The binder covers a patch of strands and neighbouring loops on a bacterial cupin type-2 domain-containing protein. It is an antibody Fv, and each of its chains is numbered sequentially.

Target: MKHVDYKSVKFEPFEGADARGAGIRWLIGDKDGAENFAMRMIEIDPGGYSPCHSHKSEHEVFVWRGKGELRLEGSNHPLLPGTAVFVPGEVLHQFVNVSESEKLEFICVVPIKKP

Starting design: VH: QVQLQESGPGLVAPSQSLSITCTVSGFSLEGLAINWVRQPPGKGLEWLGMIDGKDETLYNSALKSRLSISKDNSKSQVFLKMNSLHTDDTARYYCAREFAMSMKYWGQGTTVTVSS VL: DIVLTQSPASLSASVGETVTITCRASGNINFHVAWYQQKQGKSPQLLVYYASNLGDGVPSRFSGSGSGTQYSLKINSLQPDDFGSYYCQHETYSFTFGGGTKLEIK

Predicted structure:
């Protein structure tokens, strides 16, 4: 059982030149004994962005705070608090914070890969 | 409000070094990247390089042996240095702030002439 | 590295005409192209980002499109203020600019 305030979970900045002002908190995952889903908080500073890449795993996203855009297949999809997003596996995508002043925060749930 | 202003030497002799300072206000240099771009008279834009909030740099591969980008967060300044100048390095030099991947905010540029 | 080939290099047009400028990439750039306008003696200004999205305050007579290696900027109903130079840019990895298109009044 895990019961924590998300702000107390270690923030891990994304590495590499393809992300800016962005990182992840691993809220609940396999290290906690979860078998099926990893829940992560993604945080992006004003004008920042997540890596632009694709994964086999689908993503289920819920926007907690701030505003931004999901860039997917040539389109920008607005992100506002309460927006739910499904990103299919193997789709190239990128989350971008378009606010000048507010952090973009969203919950991201992905499957846990089994060996 | 986001502002960038370049200041440089104006006139520099060949074979010497160029130093340009980009002074910024309205944002912290600890976040988004600052890019350097130049434009020779009557010619197009050429990307030179960038420095991000973590002091990591990336340079135009054709020029990288002569370029150095650094910054001083406490002074809100980014520095471009270019060595071994040629007359072909005569250009207007801009700094520009990345925002959401694009160069949204530009300085007015400073002209550097490389001549004897 | 990605090379952007922009065409035409120059273009003469009259107020009210519609023009199209193209940008061809040497490899797939996955919509990561920005377009900038530069008026004589001024700094570049962002017009379009991520291939088709207008920057803040940019009139709707500007539009960007394309995919893969082929991208375009279209300007409908040219206004006097639209004359100047236009540049495409790969906005990731290489950051290279196209060679530019100078748009002049006919």
């Amino acid at each position: 059982m895990k019961h924590v305030d998300y702000k107390s979970v270690k923030f891990e900045p994304f590495e590499g030149a393809d992300a800016r002002g962005a990182g992840i908190r691993w809220l609940i995952g396999d290290k906690d004994g979860a078998e099926n889903f990893a829940m992560r908080m993604i945080e992006i500073d004003p004008g920042g962005y997540s890596p632009c890449h694709s994964h086999k795993s689908e993503h289920e996203v819920f926007v907690w705070r701030g505003k931004g855009e999901l860039r997917l297949e040539g389109s920008n999809h607005p992100l506002l608090p309460g927006t739910a997003v499904f990103v299919p596996g193997e789709v190239l995508h990128q989350f971008v914070n378009v606010s000048e002043s507010e952090k973009l925060e969203f919950i991201c749930v992905v499957p846990i890969k089994k060996p | 409000q986001v502002q960038l202003q370049e200041s440089g030497p104006g006139l520099v002799a060949p074979s010497q070094s160029l130093s340009i300072t980009c002074t910024v206000s309205g944002f912290s240099l600890e976040g988004l990247a600052i890019n350097w771009v130049r434009q020779p008279p009557g010619k197009g834009l050429e990307w030179l390089g960038m420095i991000d909030g973590k002091d990591e740099t990336l340079y135009n591969s054709a020029l990288k042996s002569r370029l150095s980008i650094s910054k001083d967060n406490s002074k809100s300044q980014v520095f471009l240095k270019m060595n071994s100048l040629h007359t072909d390095d005569t250009a207007r030099y801009y700094c520009a702030r990345e925002f959401a991947m694009s160069m949204k905010y530009w300085g007015q540029g400073t002209t550097v002439t490389v001549s004897s | 590295d990605i090379v952007l080939t922009q065409s035409p290099a120059s273009l003469s047009a009259s107020v009210g005409e519609t023009v199209t400028i193209t940008c061809r990439a040497s490899g797939n750039i996955n919509f990561h192209v920005a377009w900038y306008q530069q008026k004589q003696g001024k700094s570049p200004q962002l017009l379009v980002y991520y291939a088709s999205n207008l920057g803040d305050g940019v009139p709707s007579r500007f539009s960007g499109s394309g995919s893969g290696t082929q991208y375009s900027l279209k300007i409908n109903s040219l206004q006097p203020d639209d004359f100047g130079s236009y540049y495409c840019q790969h906005e990731t990895y290489s950051f290279t600019f196209g060679g530019g298109t100078k748009l002049e009044i006919k």

Structures and outcomes are all computed, not measured: each effect comes from comparing predicted interfaces. Each step is judged against the baseline, the best design so far. Binder residues are marked heavy or light, and unmarked residues belong to the target.

## Step 1: heavy 33, light 31

What happens with heavy Ala33Trp and light Phe31Leu?

Result: The pair is predicted to be damaging. In CDR-H1, alanine only grazes Arg20, whereas tryptophan spreads over Arg20, Gly21, Gly47 and Gly48. Heavy Leu32 and Asp52 lose their packing there, perhaps crowded out. In CDR-L1, leucine keeps Gly74 but gives up Glu73.

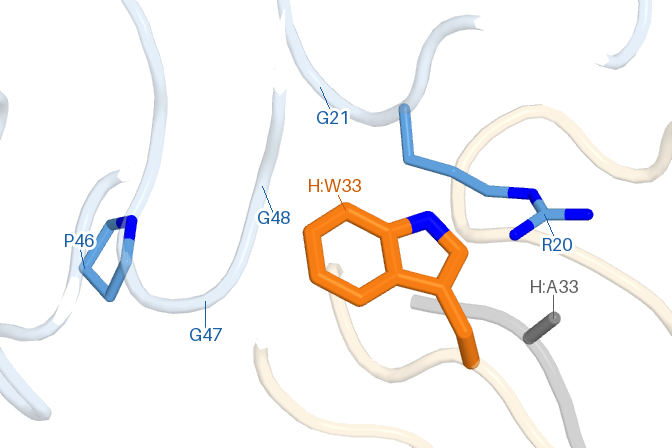
Heavy Ala33Trp near Arg20, Gly21, Gly47 and Gly48, with the old side chain gray, the new one orange and target residues blue. Only one of the repeated predictions is pictured each time, with dashes for its possible hydrogen bonds; the description keeps to bonds found in a majority of the models.

## Step 2: heavy 33 and 99

How do the smaller side chains of heavy Ala33Gly and Phe99Leu fare?

Result: They are predicted to be damaging. Glycine makes no lasting contact. In CDR-H3, phenylalanine covers Gly47, Val98, Ser99 and Glu100, but leucine reaches only Gly47 and Glu100, suggesting that this loop surface suits a broad ring.

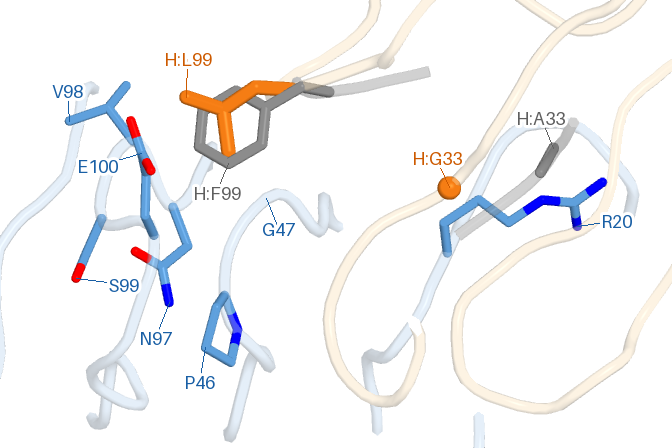
Heavy Phe99Leu and Ala33Gly with Arg20, Gly47, Val98, Ser99 and Glu100.

## Step 3: light 30 and 50

What follows from light Asn30Ser and Tyr50Arg?

Result: The predicted effect is damaging. Serine drops asparagine's contact with Leu92. In CDR-L2, tyrosine lies against Arg71 and Gly74 and hydrogen-bonds to the Gly74 backbone. Arginine keeps only Arg71, whose positive charge it may repel.

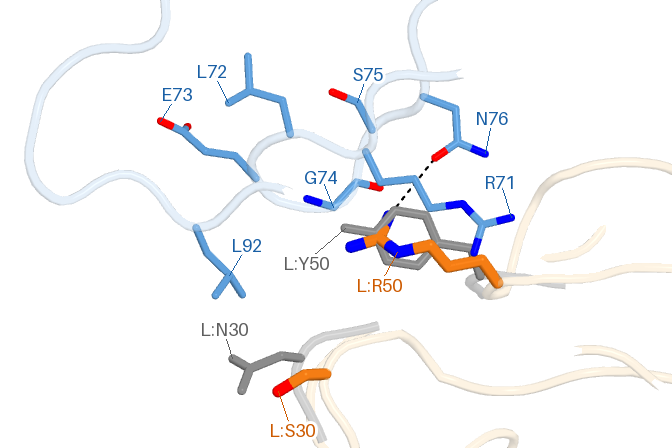
Light Tyr50Arg and Asn30Ser with Arg71, Gly74 and Leu92.

## Step 4: light 31 and 53

What do light Phe31Tyr and Asn53Ser bring?

Result: Together they are predicted to be advantageous, and both enter the baseline. Tyrosine preserves the ring's contact with Glu73 and Gly74. Serine, in CDR-L2, keeps the hydrogen bond to Asn76 but no longer rests against it. A hydroxyl may suit these polar surroundings, though the contacts do not explain the gain.

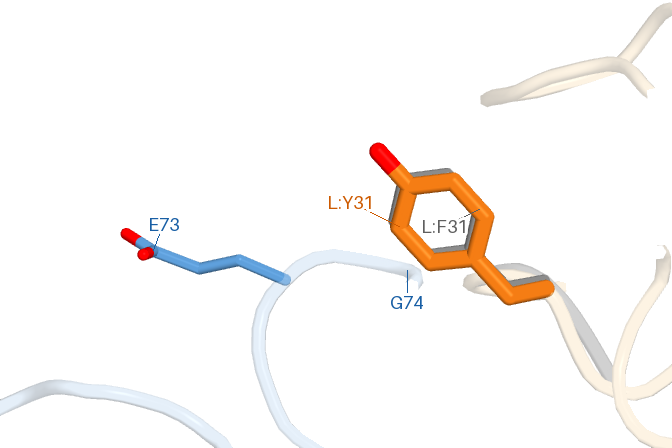
Light Phe31Tyr beside Glu73 and Gly74.

## Step 5: heavy 52 and 53

How does CDR-H2 respond to heavy Asp52Glu and Gly53Arg?

Result: This combination is predicted to be damaging. Glutamate retains the salt bridge to Arg20, and arginine adds a hydrogen bond to the Phe14 backbone where glycine had no contact. The contacts leave the setback unexplained, although replacing glycine can strain a loop.

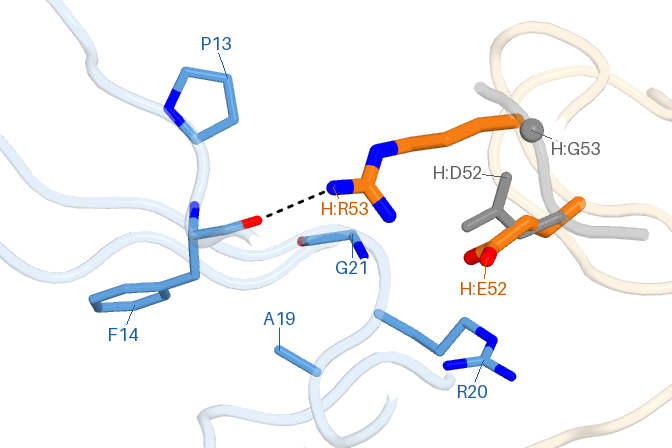
Heavy Asp52Glu and Gly53Arg near Phe14 and Arg20.

## Step 6: heavy 28 and 33

What comes of heavy Ser28Pro and Ala33Val in CDR-H1?

Result: The change is predicted to be damaging. Heavy position 28 stays clear of the target. In this baseline, heavy Ala33 rests against Arg20, but valine only brushes it, and heavy Asp52 loses its salt bridge. The branched side chain may disturb the fit around Arg20.

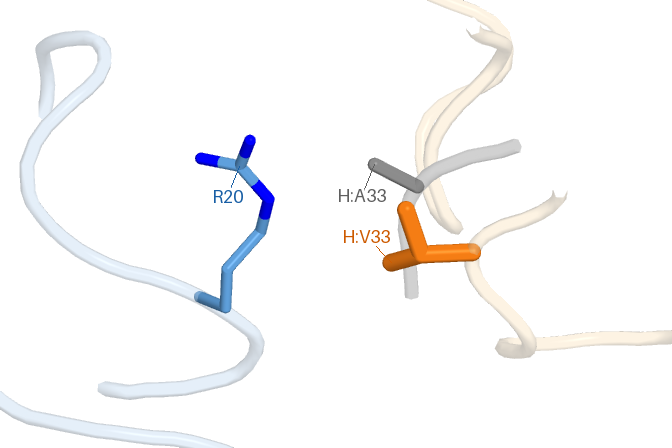
Heavy Ala33Val beside Arg20.

## Step 7: heavy 33 and 53

What if heavy Ala33Val is paired with heavy Gly53Arg?

Result: These too are predicted to be damaging. Arginine now touches Gly21, forms a salt bridge with Asp45 and hydrogen-bonds to the Pro46 backbone. Yet valine again loosens the contact with Arg20, and heavy Asp52 again lets go of it. The new bonds apparently do not compensate.

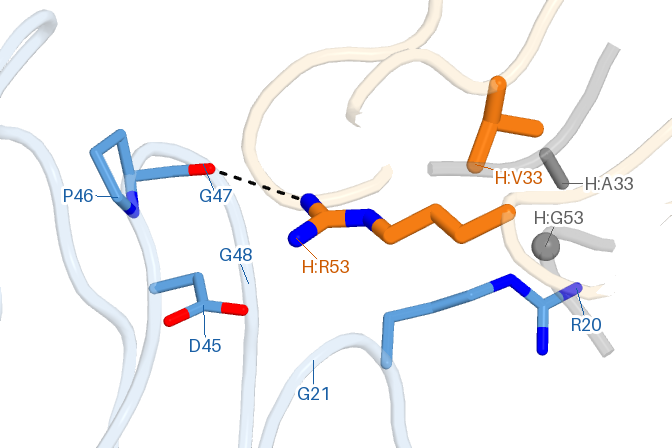
Heavy Gly53Arg and Ala33Val with Arg20, Gly21, Asp45 and Pro46.

## Step 8: heavy 33 and 98

How does the interface take heavy Ala33Tyr and Glu98Tyr?

Result: A damaging effect is predicted. Heavy Tyr33 touches Arg20 and hydrogen-bonds to the Gly21 backbone. In CDR-H3, heavy Tyr98 still lies against the target's Tyr49 but lacks glutamate's hydrogen bond to it and salt bridge to Arg20. Heavy Asp52 also disengages, probably leaving the charge of Arg20 poorly balanced.

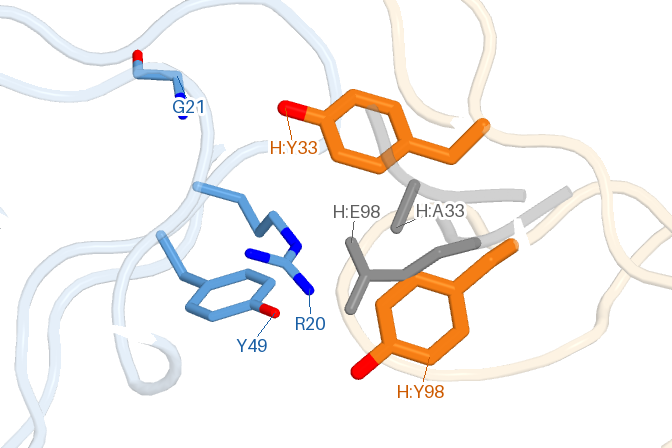
Heavy Glu98Tyr and Ala33Tyr with the target's Arg20, Gly21 and Tyr49.

## Step 9: heavy 99, light 31

Where do heavy Phe99His and light Tyr31Gly lead?

Result: They are predicted to be damaging. Histidine loses Ser99 but keeps phenylalanine's other partners and hydrogen-bonds to the Val98 backbone. Glycine leaves Glu73 and scarcely meets Gly74, while light Asn30 slips off Leu92. Lost light-chain coverage may outweigh the added bond.

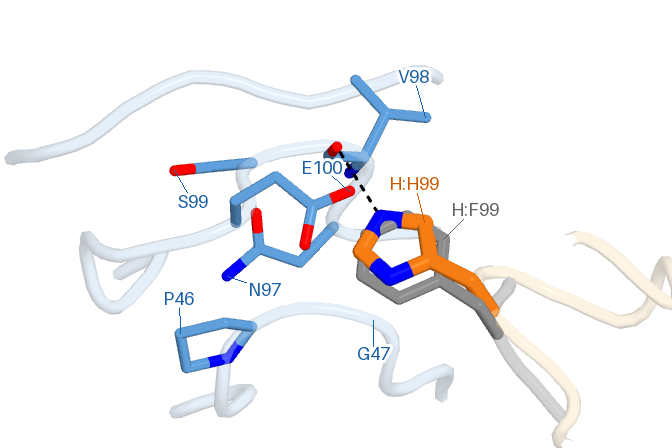
Heavy Phe99His near Gly47, Val98, Ser99 and Glu100.

## Step 10: heavy 32 and 99

Can a ring be moved between loops, with heavy Leu32Phe and Phe99Leu?

Result: The exchange is predicted to be damaging. Heavy Phe32 meets Pro46 instead of leucine's partners, Arg20 and Gly47, and heavy Leu99 holds only Glu100. Neither covers Gly47 now, which may matter because glycine lets a well-shaped side chain approach the backbone closely.

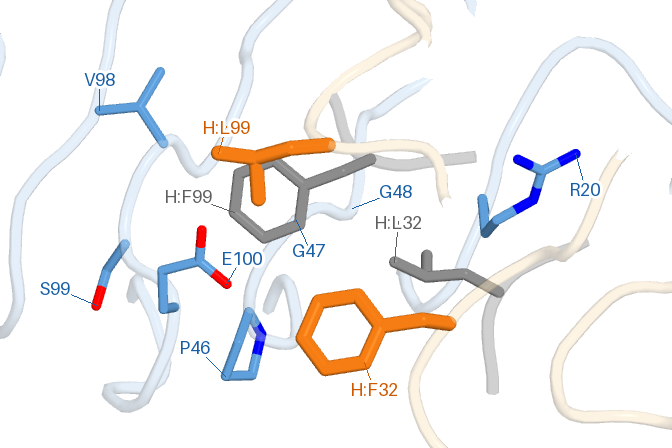
Heavy Phe99Leu and Leu32Phe with Arg20, Pro46, Gly47 and Glu100.

## Step 11: heavy 32, light 53

What about heavy Leu32Tyr with light Ser53Asn?

Result: The pair is predicted to be severely damaging. Tyrosine abandons Arg20 and Gly47 and only skims Pro46 and Glu100. The restored asparagine still hydrogen-bonds to Asn76, though light Tyr50 loses contact with Ser75. Tyrosine is the likelier culprit, since phenylalanine also left leucine's site.

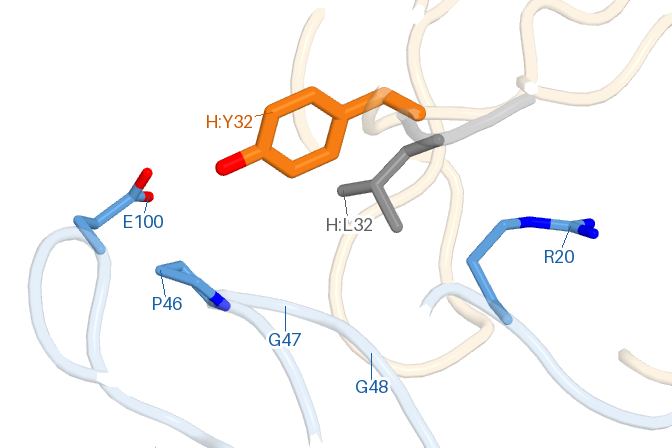
Heavy Leu32Tyr near Arg20, Pro46, Gly47 and Glu100.

## Step 12: heavy 31, light 30

Do the small changes heavy Gly31Ala and light Asn30Ala matter?

Result: They are predicted to be damaging. Heavy position 31, in CDR-H1, grazes Arg20 either way. Light Ala30 loses Leu92, as serine did, so asparagine's extra reach may be useful.

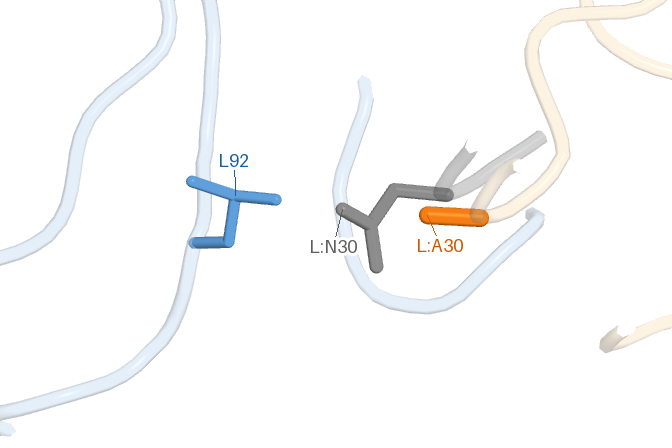
Light Asn30Ala near Leu92.

## Step 13: heavy 101, light 31

How do the polar replacements heavy Met101Asn and light Tyr31Thr perform?

Result: The prediction is that they are damaging. In CDR-H3, methionine nestles against the target's Tyr49 and Gln94. Asparagine hydrogen-bonds to both but stays snug only against Tyr49, and such bonds may not repay the cost of shedding water. Threonine keeps Gly74 and loses Glu73.

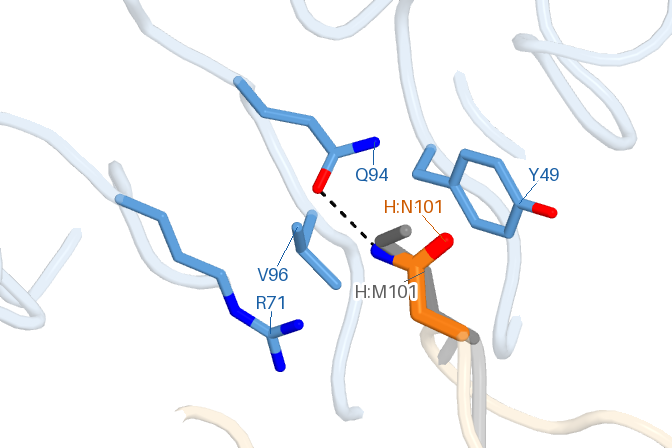
Heavy Met101Asn with the target's Tyr49 and Gln94.

## Step 14: heavy 101, light 31

And heavy Met101Trp with light Tyr31Asn?

Result: This pairing is predicted to be highly damaging. The binder cannot be placed reliably, so its new contacts are unknown. Tryptophan may be too bulky for methionine's place by the target's Tyr49 and Gln94, and asparagine removes the ring from Glu73 and Gly74.

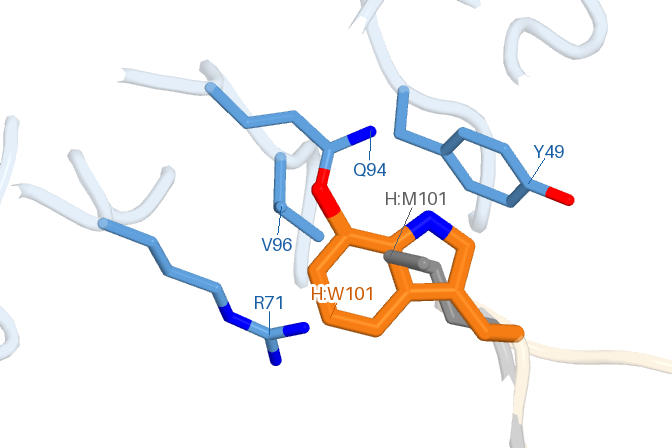
Heavy Met101Trp with the target's Tyr49, Arg71 and Gln94.

## Step 15: light 30 and 50

What is the effect of light Asn30Gly and Tyr50Ile?

Result: It is predicted to be strongly damaging. Glycine leaves Leu92. Isoleucine touches Arg71 and Val96, with backbone hydrogen bonds to Arg71 and Asn76, but gives up tyrosine's hold on Gly74 and Ser75. Light Tyr49, in the framework, loses Glu69 and Arg71, suggesting that the light chain has shifted.

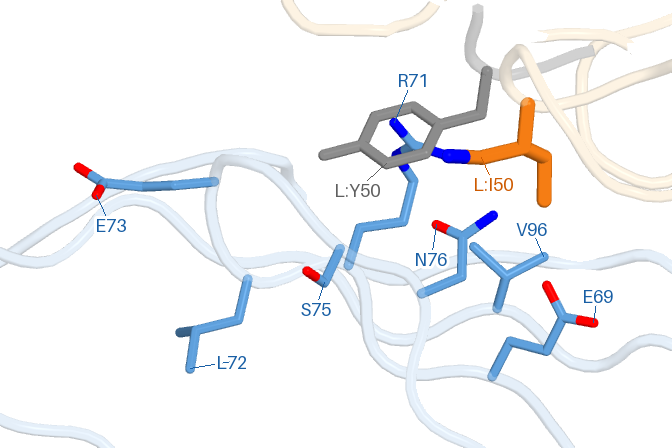
Light Tyr50Ile with Glu69, Arg71, Asn76 and Val96.

## Step 16: heavy 52 and 104

What happens when heavy Asp52Gln and Lys104His replace charged side chains?

Result: The mutations are predicted to be damaging. Glutamine trades the salt bridge to Arg20 for a hydrogen bond. Histidine, in CDR-H3, loses lysine's salt bridge to Glu100, plausibly because it is shorter and mostly neutral. Their separate costs are unknown.

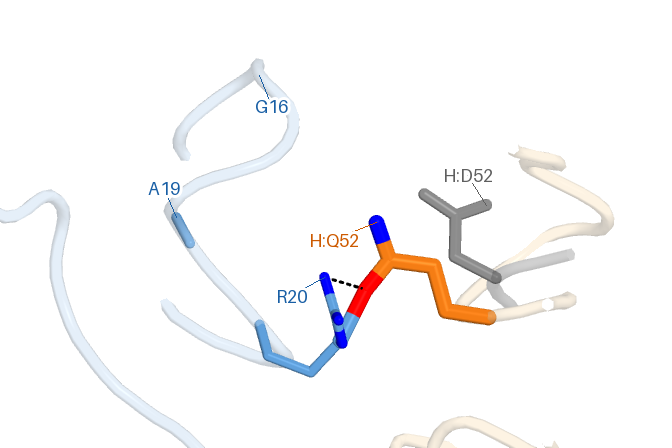
Heavy Asp52Gln near Arg20.

## Step 17: heavy 99, light 50

How does the design fare with heavy Phe99Asp and light Tyr50Ser?

Result: These are predicted to be very damaging, and no dependable binding arrangement emerges. The rings that covered Gly47 and Val98 on one side and Arg71 and Gly74 on the other are gone. Aspartate might also repel Glu100.

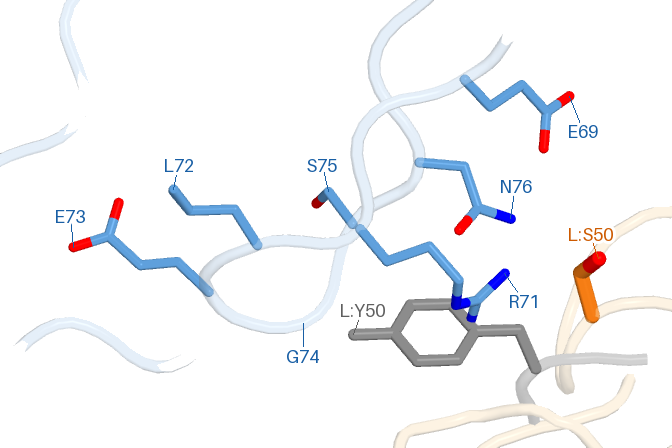
Light Tyr50Ser with Arg71, Gly74 and Ser75.

## Step 18: heavy 52 and 56

What do heavy Asp52Thr and Glu56Ile do in CDR-H2?

Result: The combination is predicted to be advantageous, and both join the baseline. Threonine gives up the salt bridge and only brushes Arg20, but heavy Glu98 keeps its own bridge and now also lies against that arginine. Where heavy Glu56 had no contact, isoleucine settles onto Gly16 and Ala17. This nonpolar contact may explain the gain, though neither mutation was tested alone.

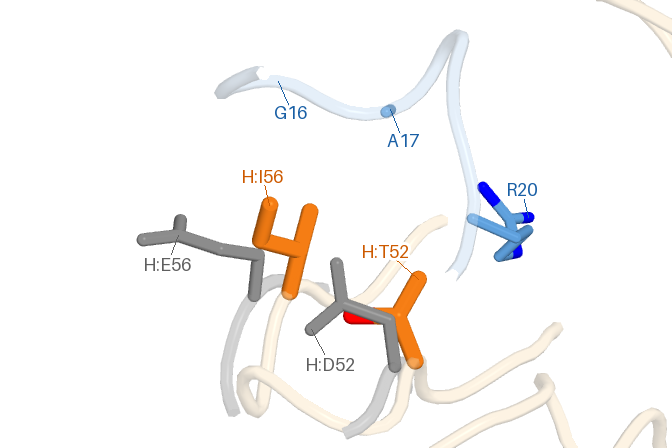
Heavy Asp52Thr and Glu56Ile with Gly16, Ala17 and Arg20.

## The final design

The best design carries light Phe31Tyr and Asn53Ser with heavy Asp52Thr and Glu56Ile. It is predicted to be far better than the start, and its interface is confidently modelled.

Final design: VH: QVQLQESGPGLVAPSQSLSITCTVSGFSLEGLAINWVRQPPGKGLEWLGMITGKDITLYNSALKSRLSISKDNSKSQVFLKMNSLHTDDTARYYCAREFAMSMKYWGQGTTVTVSS VL: DIVLTQSPASLSASVGETVTITCRASGNINYHVAWYQQKQGKSPQLLVYYASSLGDGVPSRFSGSGSGTQYSLKINSLQPDDFGSYYCQHETYSFTFGGGTKLEIK

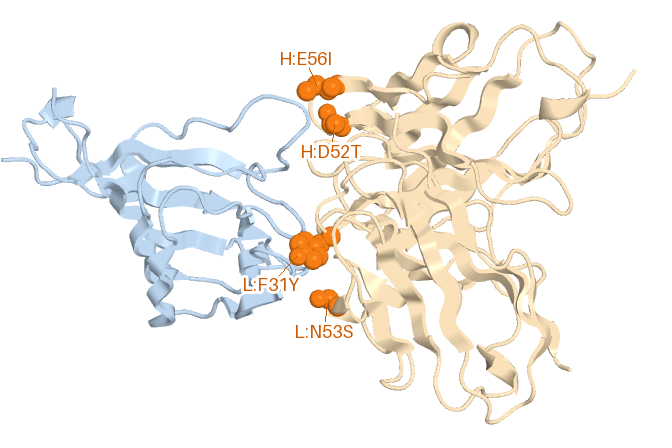
The final complex, with the target pale blue, the binder pale orange and the changed side chains as orange spheres.

## What this target wants

Because mutations came in pairs, preferences at single positions remain inferences. In CDR-H3, the predictions favor an acid at heavy 98 for Arg20 and the target's Tyr49, phenylalanine at heavy 99 over Gly47 and Val98, flexible methionine at heavy 101, and lysine at heavy 104 for Glu100. The backbone of heavy Ala100 bonds to Gly47 and Arg71.

Around Arg20, they favor leucine at heavy 32 and alanine at heavy 33. Heavy 52 need not be acidic, at least when a nonpolar side chain at heavy 56 covers Gly16 and Ala17. On the light chain, they favor tyrosines at 31 and 50 along Arg71 to Ser75, asparagine at 30 by Leu92, and a small hydrogen-bonding side chain at 53 for Asn76.

They argue against bulk at heavy 32 and 33, arginine at heavy 53, and removing the rings at heavy 99, light 31 or light 50.